# Shaping a minibinder for a Bacillales nitrous oxide reduction protein

A tyrosine sits beside a lysine on a helix of the target, a nitrous oxide reduction protein from Bacillales. Nearby loops offer methionines, prolines and alanines for nonpolar packing, and exposed backbone for hydrogen bonds.

Target sequence: MKKKIWLAGAMATSLLLSACGDKSFEARDINPATDICKICNMSVAAEKYAAQVALANGDYETFDDIGCLMEYYTKTDKKQIGEAFVKDFSGDTWVNVETAIYVSDKEISTPMSYGVIAFKTKEEAQQFIDSEGKGKVITFDEVKAMDWSGHA

Starting binder, 65 residues: SAAERARLEARLAELERQHREDNEDERRVAQYVPGGSPEAEYYLEYFVKLLGELMKQIREVRAQL

Here is the predicted structure of the unmutated complex.
């Protein structure tokens, strides 16, 4: 009597999670002496209102108002954009444009009067609204749905 | 009328000049904000409000042209 012993071989499972591209994009420092808004040609001076795009080719574009970023964003082939960033209004960090929390109100002063600012967290955005008595929290999808056809 | 258009164009040019000059002043003030100057931060916010108001007026004049 020969019993065949089934040896279950352990298959090594390759982890493919690291197969994602190594390409990462980082925000750069803004220099108010030299950085110019791509859309309105104003100096990018008030950084807490500002935005930037790291282009896929390694270059940067800078914007003095989120509305100027959005005008650029809607006109530009997304393949040219590596990553877009907005400044956290309450802090010192650049935030990915898609994950940021936005506050919108025509009564919020911004350099180009679009009245949109960004926050890293919903809590910070709500603290701004409570403190200022104005603003509505909106998402990036809602920001994209606004009319950015320009007037700058 | 031709006279009204000329008046609006002159107003637009003046508003655009003021906007550029105030943006230049804002740029100079912004260079002191990282140094922790309370006066620089106050004037930076003042210029943001001033520039935003000038932009509203510029858009209003452009819409009439």
């Amino acid at each position: 009597m020969k019993k065949k012993i089934w040896l279950a071989g352990a298959m090594a499972t390759s982890l493919l999670l690291s197969a994602c591209g190594d390409k990462s994009f980082e925000a750069r420092d803004i220099n108010p002496a030299t950085d110019i808004c791509k859309i309105c040609n104003m100096s990018v001076a008030a950084e807490k209102y500002a935005a930037q795009v790291a282009l896929a080719n390694g270059d940067y574009e800078t914007f003095d108002d989120i509305g100027c970023l959005m005008e650029y964003y809607t006109k530009t082939d997304k393949k040219q954009i590596g990553e877009a960033f907005v400044k956290d209004f309450s802090g010192d960090t650049w935030v990915n444009v898609e994950t940021a929390i936005y506050v919108s109100d025509k009564e919020i002063s911004t350099p180009m009067s679009y009245g949109v600012i960004a926050f890293k967290t919903k809590e910070e955005a709500q603290q701004f609204i409570d403190s200022e008595g104005k603003g509505k929290v909106i998402t990036f999808d809602e920001v994209k749905a606004m009319d950015w056809s320009g007037h700058a | 009328s031709a006279a009204e258009r000329a008046r609006l164009e002159a107003r637009l040019a003046e508003l655009e000049r003021q906007h550029r000059e105030d943006n230049e002043d804002e740029r100079r003030v912004a260079q002191y904000v990282p140094g922790g100057s309370p006066e620089a931060e106050y004037y930076l916010e003042y210029f943001v409000k001033l520039l935003g108001e000038l932009m509203k007026q510029i858009r209003e004049v452009r819409a009439q042209l």

The binder's first helix lies along target Pro32, Met42, Ser43 and Ala45. Its second runs from target Lys48 and Tyr49 past Pro111 to His151. All structures and binding outcomes here are computed, not measured.

Each variant adds substitutions to the template, the best design so far. Residues belong to the binder unless marked as the target's.

## Variant 1

Does predicted binding go down after Arg20Tyr and Arg59Ile?

Prediction: No, it goes up. Tyr20 rests against target Met42, where arginine has no lasting contact. Ile59 keeps target His151 but gives up Tyr114 and a hydrogen bond to the Met112 backbone, while Arg62 gains one to the target Gly150 backbone. Added nonpolar packing may explain the gain, though neither substitution is tested alone. Both enter the template.

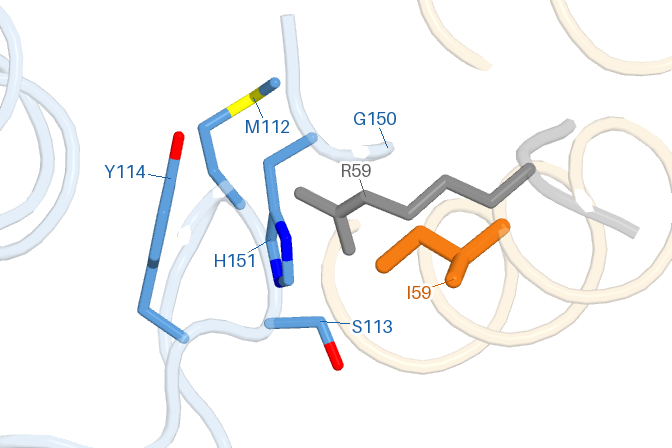
Arg59Ile near target Met112, Tyr114 and His151, with the old side chain gray, the new one orange and target residues blue. Throughout, dashed lines are the polar contacts of just the one model drawn; only those that persist from model to model count as bonds in the text.

## Variant 2

What verdict would you give Tyr20Phe, Ala30Ile and Ile59Ser?

Prediction: Unfavourable; modelled binding falls steeply. Ile30 adds target Ala45 to its Pro32 contact, but Phe20 loses target Met42 and Ser59 only grazes target His151. Hydrogen bonds to target Ser43, Tyr49 and Gly150 also disappear. Serine may be too small and polar to replace isoleucine.

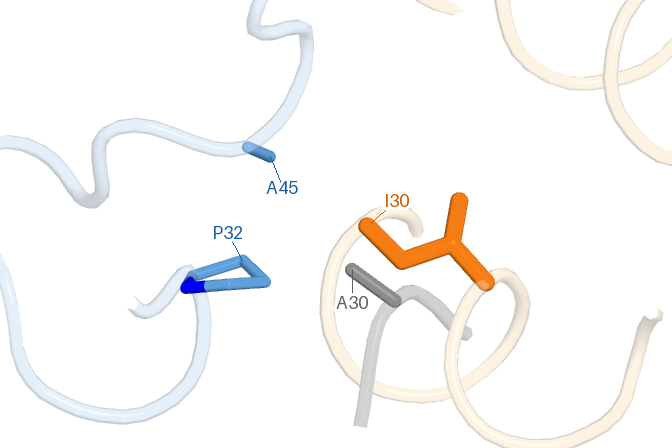
Ala30Ile beside target Pro32 and Ala45.

## Variant 3

True or false: with Leu44Glu and Ile59Arg, the variant is predicted to bind less tightly than the template.

Prediction: True, less tightly. Glu44 meets target Ala46 and Lys48 and hydrogen-bonds to the Glu47 backbone. Arg59 recovers target Met112 and Tyr114 but leaves His151, and Leu51 shifts from target Pro111 to Met42. Disturbed packing along the second helix may outweigh the new bonds.

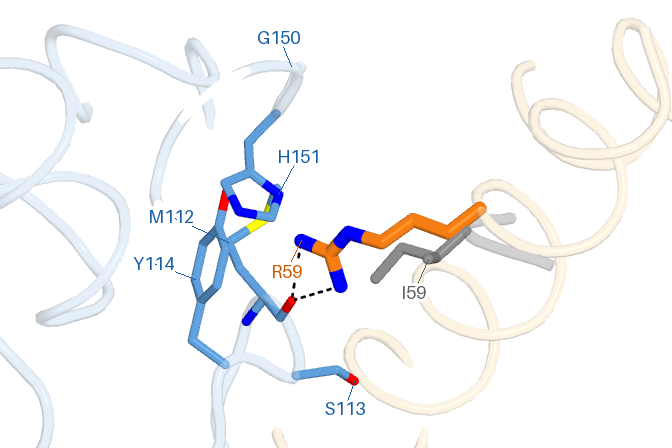
Ile59Arg among target Met112, Tyr114 and His151.

## Variant 4

Do Val48Gln, Lys56Arg and Ile59Arg lower predicted binding?

Prediction: Yes, sharply, and no reliable bound arrangement emerges. In the template, Val48 nestles among target Tyr49, Ser109, Thr110 and Pro111, while Lys56 hydrogen-bonds to the target Lys106 backbone. A longer, polar glutamine plausibly fits valine's niche poorly, but the other substitutions could contribute.

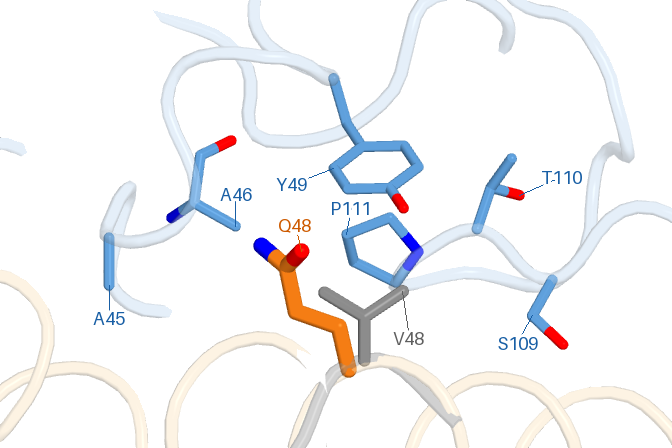
Val48Gln, laid onto the template's pose, with target Tyr49, Ser109, Thr110 and Pro111.

## Variant 5

How would you judge Glu24Met with Ile59Thr?

Prediction: Unfavourable; computed binding goes down. Glu24 brushes target Ser43, whereas Met24 finds no stable partner. Thr59 trades packing against target His151 for a faint touch on Gly150, and Arg62 loses its backbone bond there. Threonine is branched like isoleucine, so the missing ingredient may be nonpolar bulk.

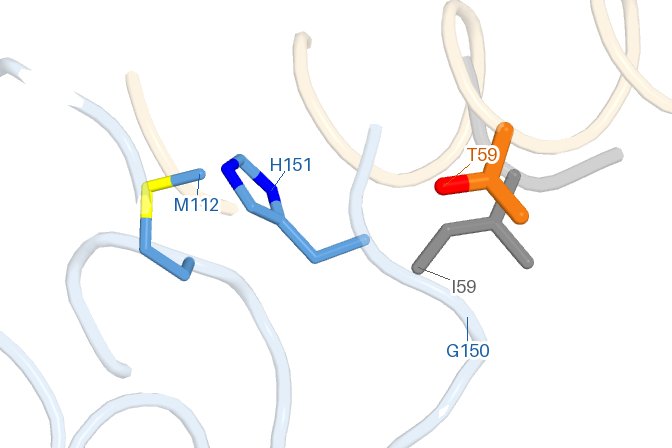
Ile59Thr near target Met112, Gly150 and His151.

## Variant 6

True or false: Asn23Gln, Val48Met and Met55Arg loosen predicted binding.

Prediction: True, greatly; the binder cannot be placed with confidence. In the template, Asn23 hydrogen-bonds to target Ser43, Val48 sits against target Tyr49 and Pro111, and Met55 covers target Met112, Ser113 and His151. Each replacement is longer and might crowd its site, but their effects cannot be separated.

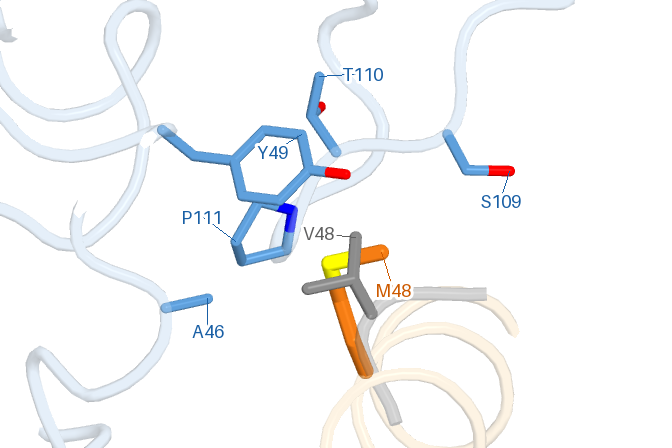
Val48Met with target Tyr49, Thr110 and Pro111.

## Variant 7

After His19Val, Asn23Arg and Val48Ile, is binding expected to drop?

Prediction: Yes, by a large margin, leaving the pose uncertain. The template's His19 and Asn23 both lean on target Met42. Arginine probably cannot reproduce asparagine's short-range bonds to target Ser43, so this result does not show whether isoleucine alone is tolerated at position 48.

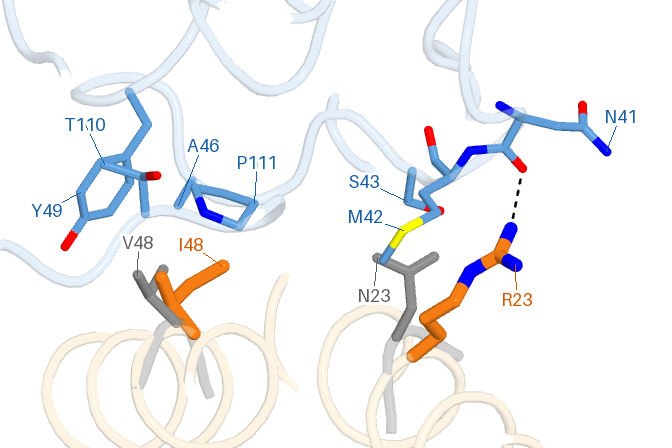
Val48Ile and Asn23Arg with target Met42, Ser43, Tyr49 and Pro111.

## Variant 8

What is your verdict on Asp22Ile, Glu41Trp and Leu44Glu?

Prediction: Favourable; modelled binding rises. Where Glu41 hardly reaches target Lys48, Trp41 spreads across target Lys48, Ser90 and Gly91. Leu44 only skims target Ala45, while Glu44 contacts target Ala46 and Lys48 and bonds to the Glu47 backbone. Position 22 makes no steady contact either way.

Leu44Glu also appears in the unfavourable variant 3, so its companions seem to matter; the broad tryptophan ring may suit this lysine and loop. All three substitutions are carried forward.

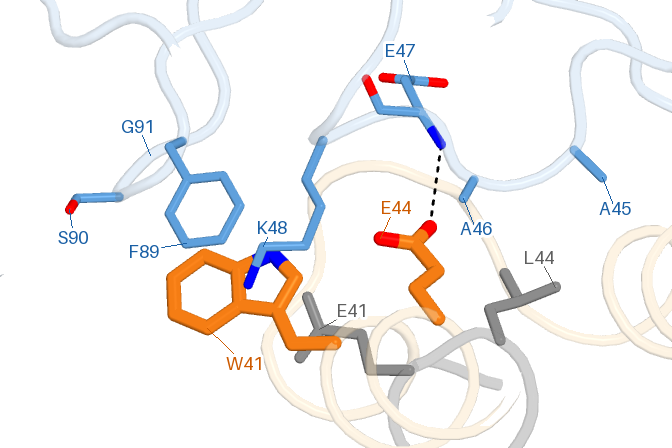
Leu44Glu and Glu41Trp with target Glu47, Lys48, Ser90 and Gly91.

## Variant 9

True or false: Asn23Gln with Val48Ile gives weaker predicted binding than the template.

Prediction: True, far weaker, with no dependable pose. Each substitution adds just one carbon and keeps its chemical character. This suggests little spare room for Asn23 at target Met42 and Ser43, for Val48 at target Tyr49 and Pro111, or for both.

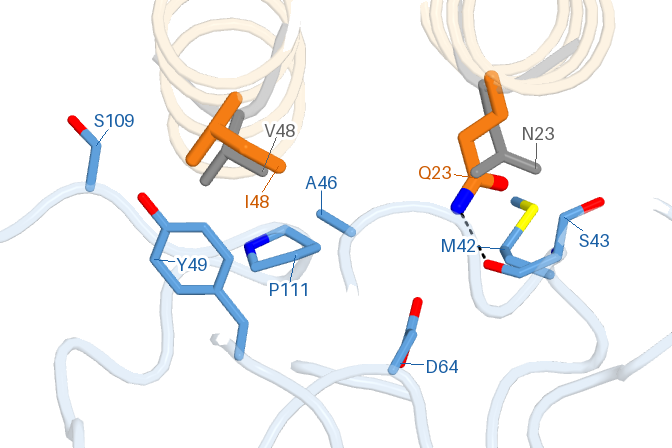
Val48Ile and Asn23Gln near target Met42, Ser43, Tyr49 and Pro111.

## Variant 10

Does computed binding decline with Gly35Arg, Glu44Val and Leu51Phe?

Prediction: Yes, steeply. Arg35, in the binder's loop, gains a bond to the target Ile30 backbone, and Phe51 adds target Met42 to its Pro111 contact. Val44, however, retains only target Ala46, losing Lys48 and the Glu47 backbone bond. Valine's side chain cannot hydrogen-bond, which may cost more than the additions repay.

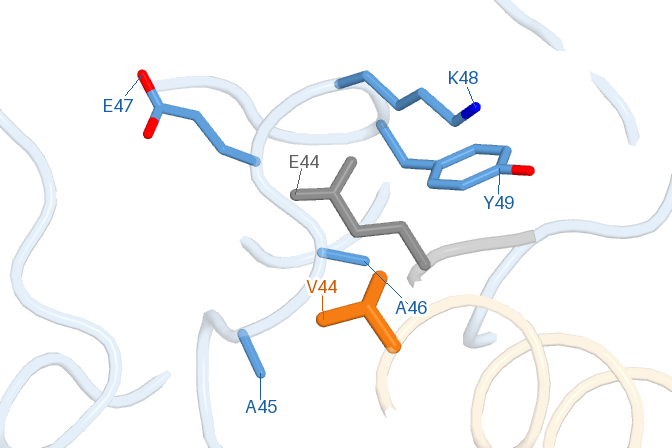
Glu44Val beside target Ala46, Glu47 and Lys48.

## Variant 11

How would you rate Tyr20Leu, Lys49Ser and Gly52Leu?

Prediction: Very unfavourable; expected binding drops sharply and the pose is unresolved. All three original residues touch the target only lightly. Yet Gly52 lies close to target Thr110, Pro111 and Ser113, so its lack of a side chain may be what lets the helix approach.

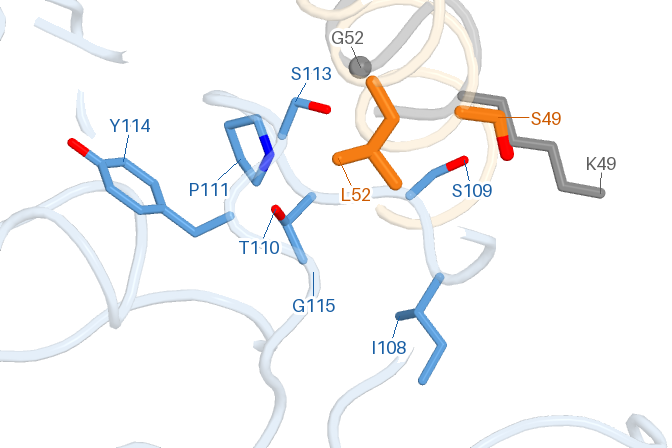
Gly52Leu and Lys49Ser, laid onto the template's pose, with target Ser109, Thr110, Pro111 and Ser113.

## Variant 12

True or false: Gln31Arg and Glu44Leu reduce predicted affinity.

Prediction: True, by a lot. Arg31 keeps only a trace of glutamine's contact with target Ala33. Leu44 settles on target Ala45, abandoning Ala46, Glu47 and Lys48, and Trp41 loses target Ser90 and Gly91. As in variant 10, removing Glu44 may unsettle the nearby tryptophan.

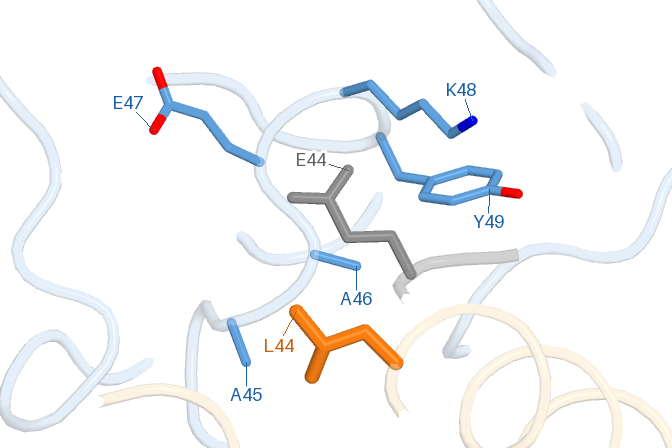
Glu44Leu with target Ala45, Ala46, Glu47 and Lys48.

## Variant 13

Is modelled binding lower after Gln31Glu and Glu45Arg?

Prediction: Yes, it is lower. Glu31 preserves the contact with target Ala33. Glu45 forms a salt bridge with target Lys48, whereas Arg45 holds nothing steadily, and Trp41 again loses target Ser90 and Gly91. Charge reversal beside the lysine is the likelier cause.

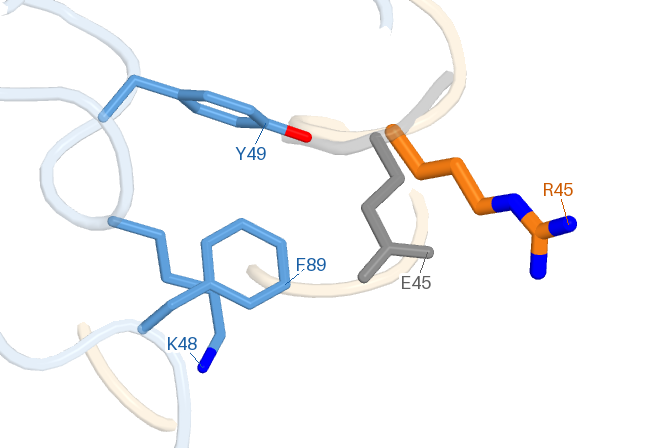
Glu45Arg near target Lys48, Tyr49 and Phe89.

## Variant 14

What verdict do Glu26Met and Ala30Leu earn?

Prediction: Favourable; computed binding goes up. The partners stay the same: target Ala45 and Ala46 for position 26, and target Pro32 and Ala45 for position 30. His19 even loses target Met42, so the contacts alone do not explain the gain. Methionine and leucine may cover this nonpolar patch better than glutamate and alanine. Both join the template.

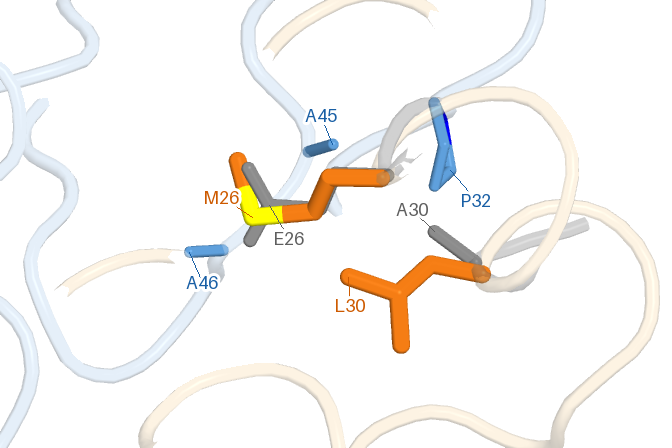
Ala30Leu and Glu26Met with target Pro32, Ala45 and Ala46.

## Variant 15

True or false: the Glu24Arg, Leu30Arg and Met55Arg variant is expected to bind less tightly than the template.

Prediction: True, much less tightly. Arg24 loses glutamate's hydrogen bond to target Ser43. Arg30 and Arg55 exchange packing for backbone bonds at target Ala45 and His151, respectively, while Trp41 and Glu44 both lose target Lys48. New hydrogen bonds apparently fail to compensate for placing charge on largely nonpolar surfaces.

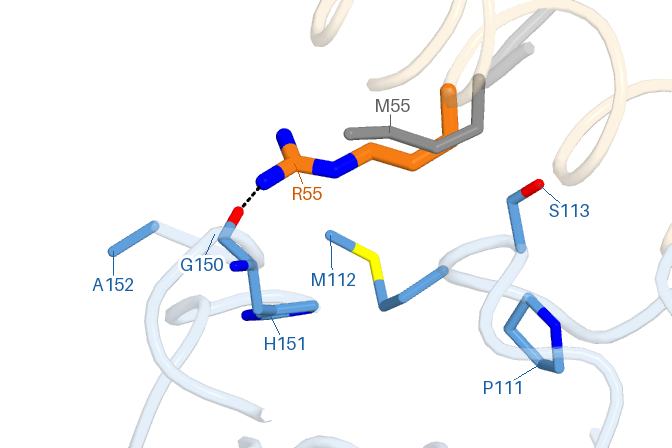
Met55Arg among target Met112, Ser113 and His151.

## Variant 16

Does predicted binding fall with Gly35Asn, Val48Phe and Arg62Leu?

Prediction: Yes, heavily, and no trustworthy complex emerges. Gly35 only brushes target Glu47 in the template. Phenylalanine may overfill valine's place between target Tyr49 and Pro111, and a leucine side chain cannot supply Arg62's bond to the target Gly150 backbone.

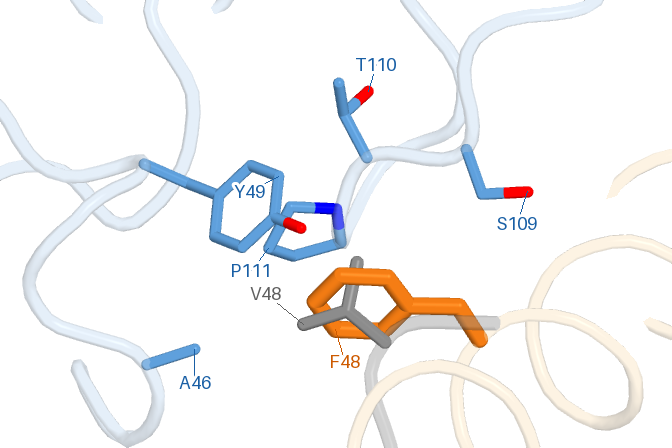
Val48Phe with target Tyr49, Ser109 and Pro111.

## Variant 17

How would you judge Val48Asp with Lys49Arg?

Prediction: Unfavourable; modelled binding plunges and the binder has no reliable placement. Lys49 merely skims target Ser109, and arginine keeps its charge. Suspicion therefore falls on aspartate, which would bury a charge against target Tyr49 and Pro111.

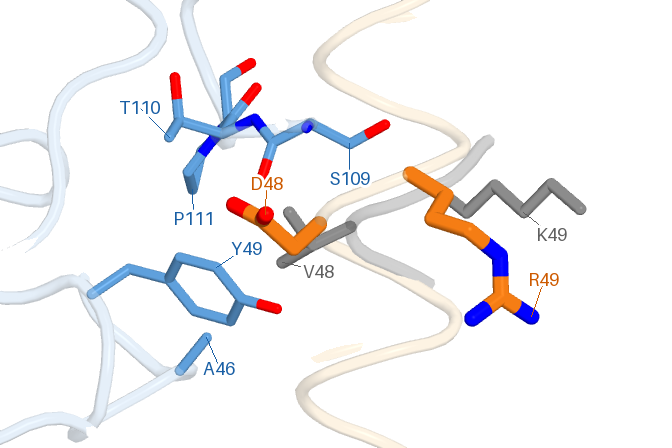
Val48Asp and Lys49Arg, laid onto the template's pose, near target Tyr49, Ser109 and Pro111.

## The resulting design

Variant 14 is the best overall, with predicted binding far better than the start's and a confidently modelled interface. It carries Arg20Tyr, Asp22Ile, Glu26Met, Ala30Leu, Glu41Trp, Leu44Glu and Arg59Ile.

Final sequence: SAAERARLEARLAELERQHYEINEDMRRVLQYVPGGSPEAWYYEEYFVKLLGELMKQIIEVRAQL

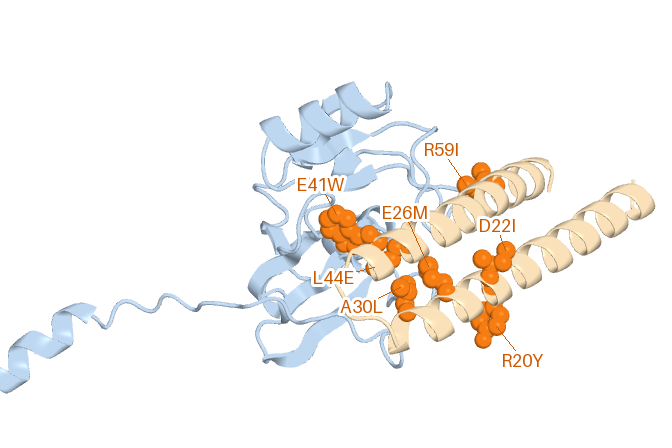
The whole final complex, target pale blue and binder pale orange, with side chains that differ from the start as orange spheres.

## What this target wants from a binder

The predictions favour compact residues at the core: Val48 against target Tyr49 and Pro111, Asn23 at target Met42 and Ser43, and probably Gly52. Around target Lys48, they favour aromatic Trp41, Glu44 for backbone hydrogen bonds and Glu45 for the salt bridge. They prefer nonpolar packing elsewhere: Tyr20 on target Met42, Met26 and Leu30 over the target's proline and alanine patch, and Met55 and Ile59 by target His151.

Because substitutions always come in groups, these preferences are inferences. The predictions argue against enlarging positions 23, 48 or 52, making position 48 polar, removing the glutamates at 44 and 45, shrinking Ile59 to a polar residue, and placing arginine at 30, 55 or 59.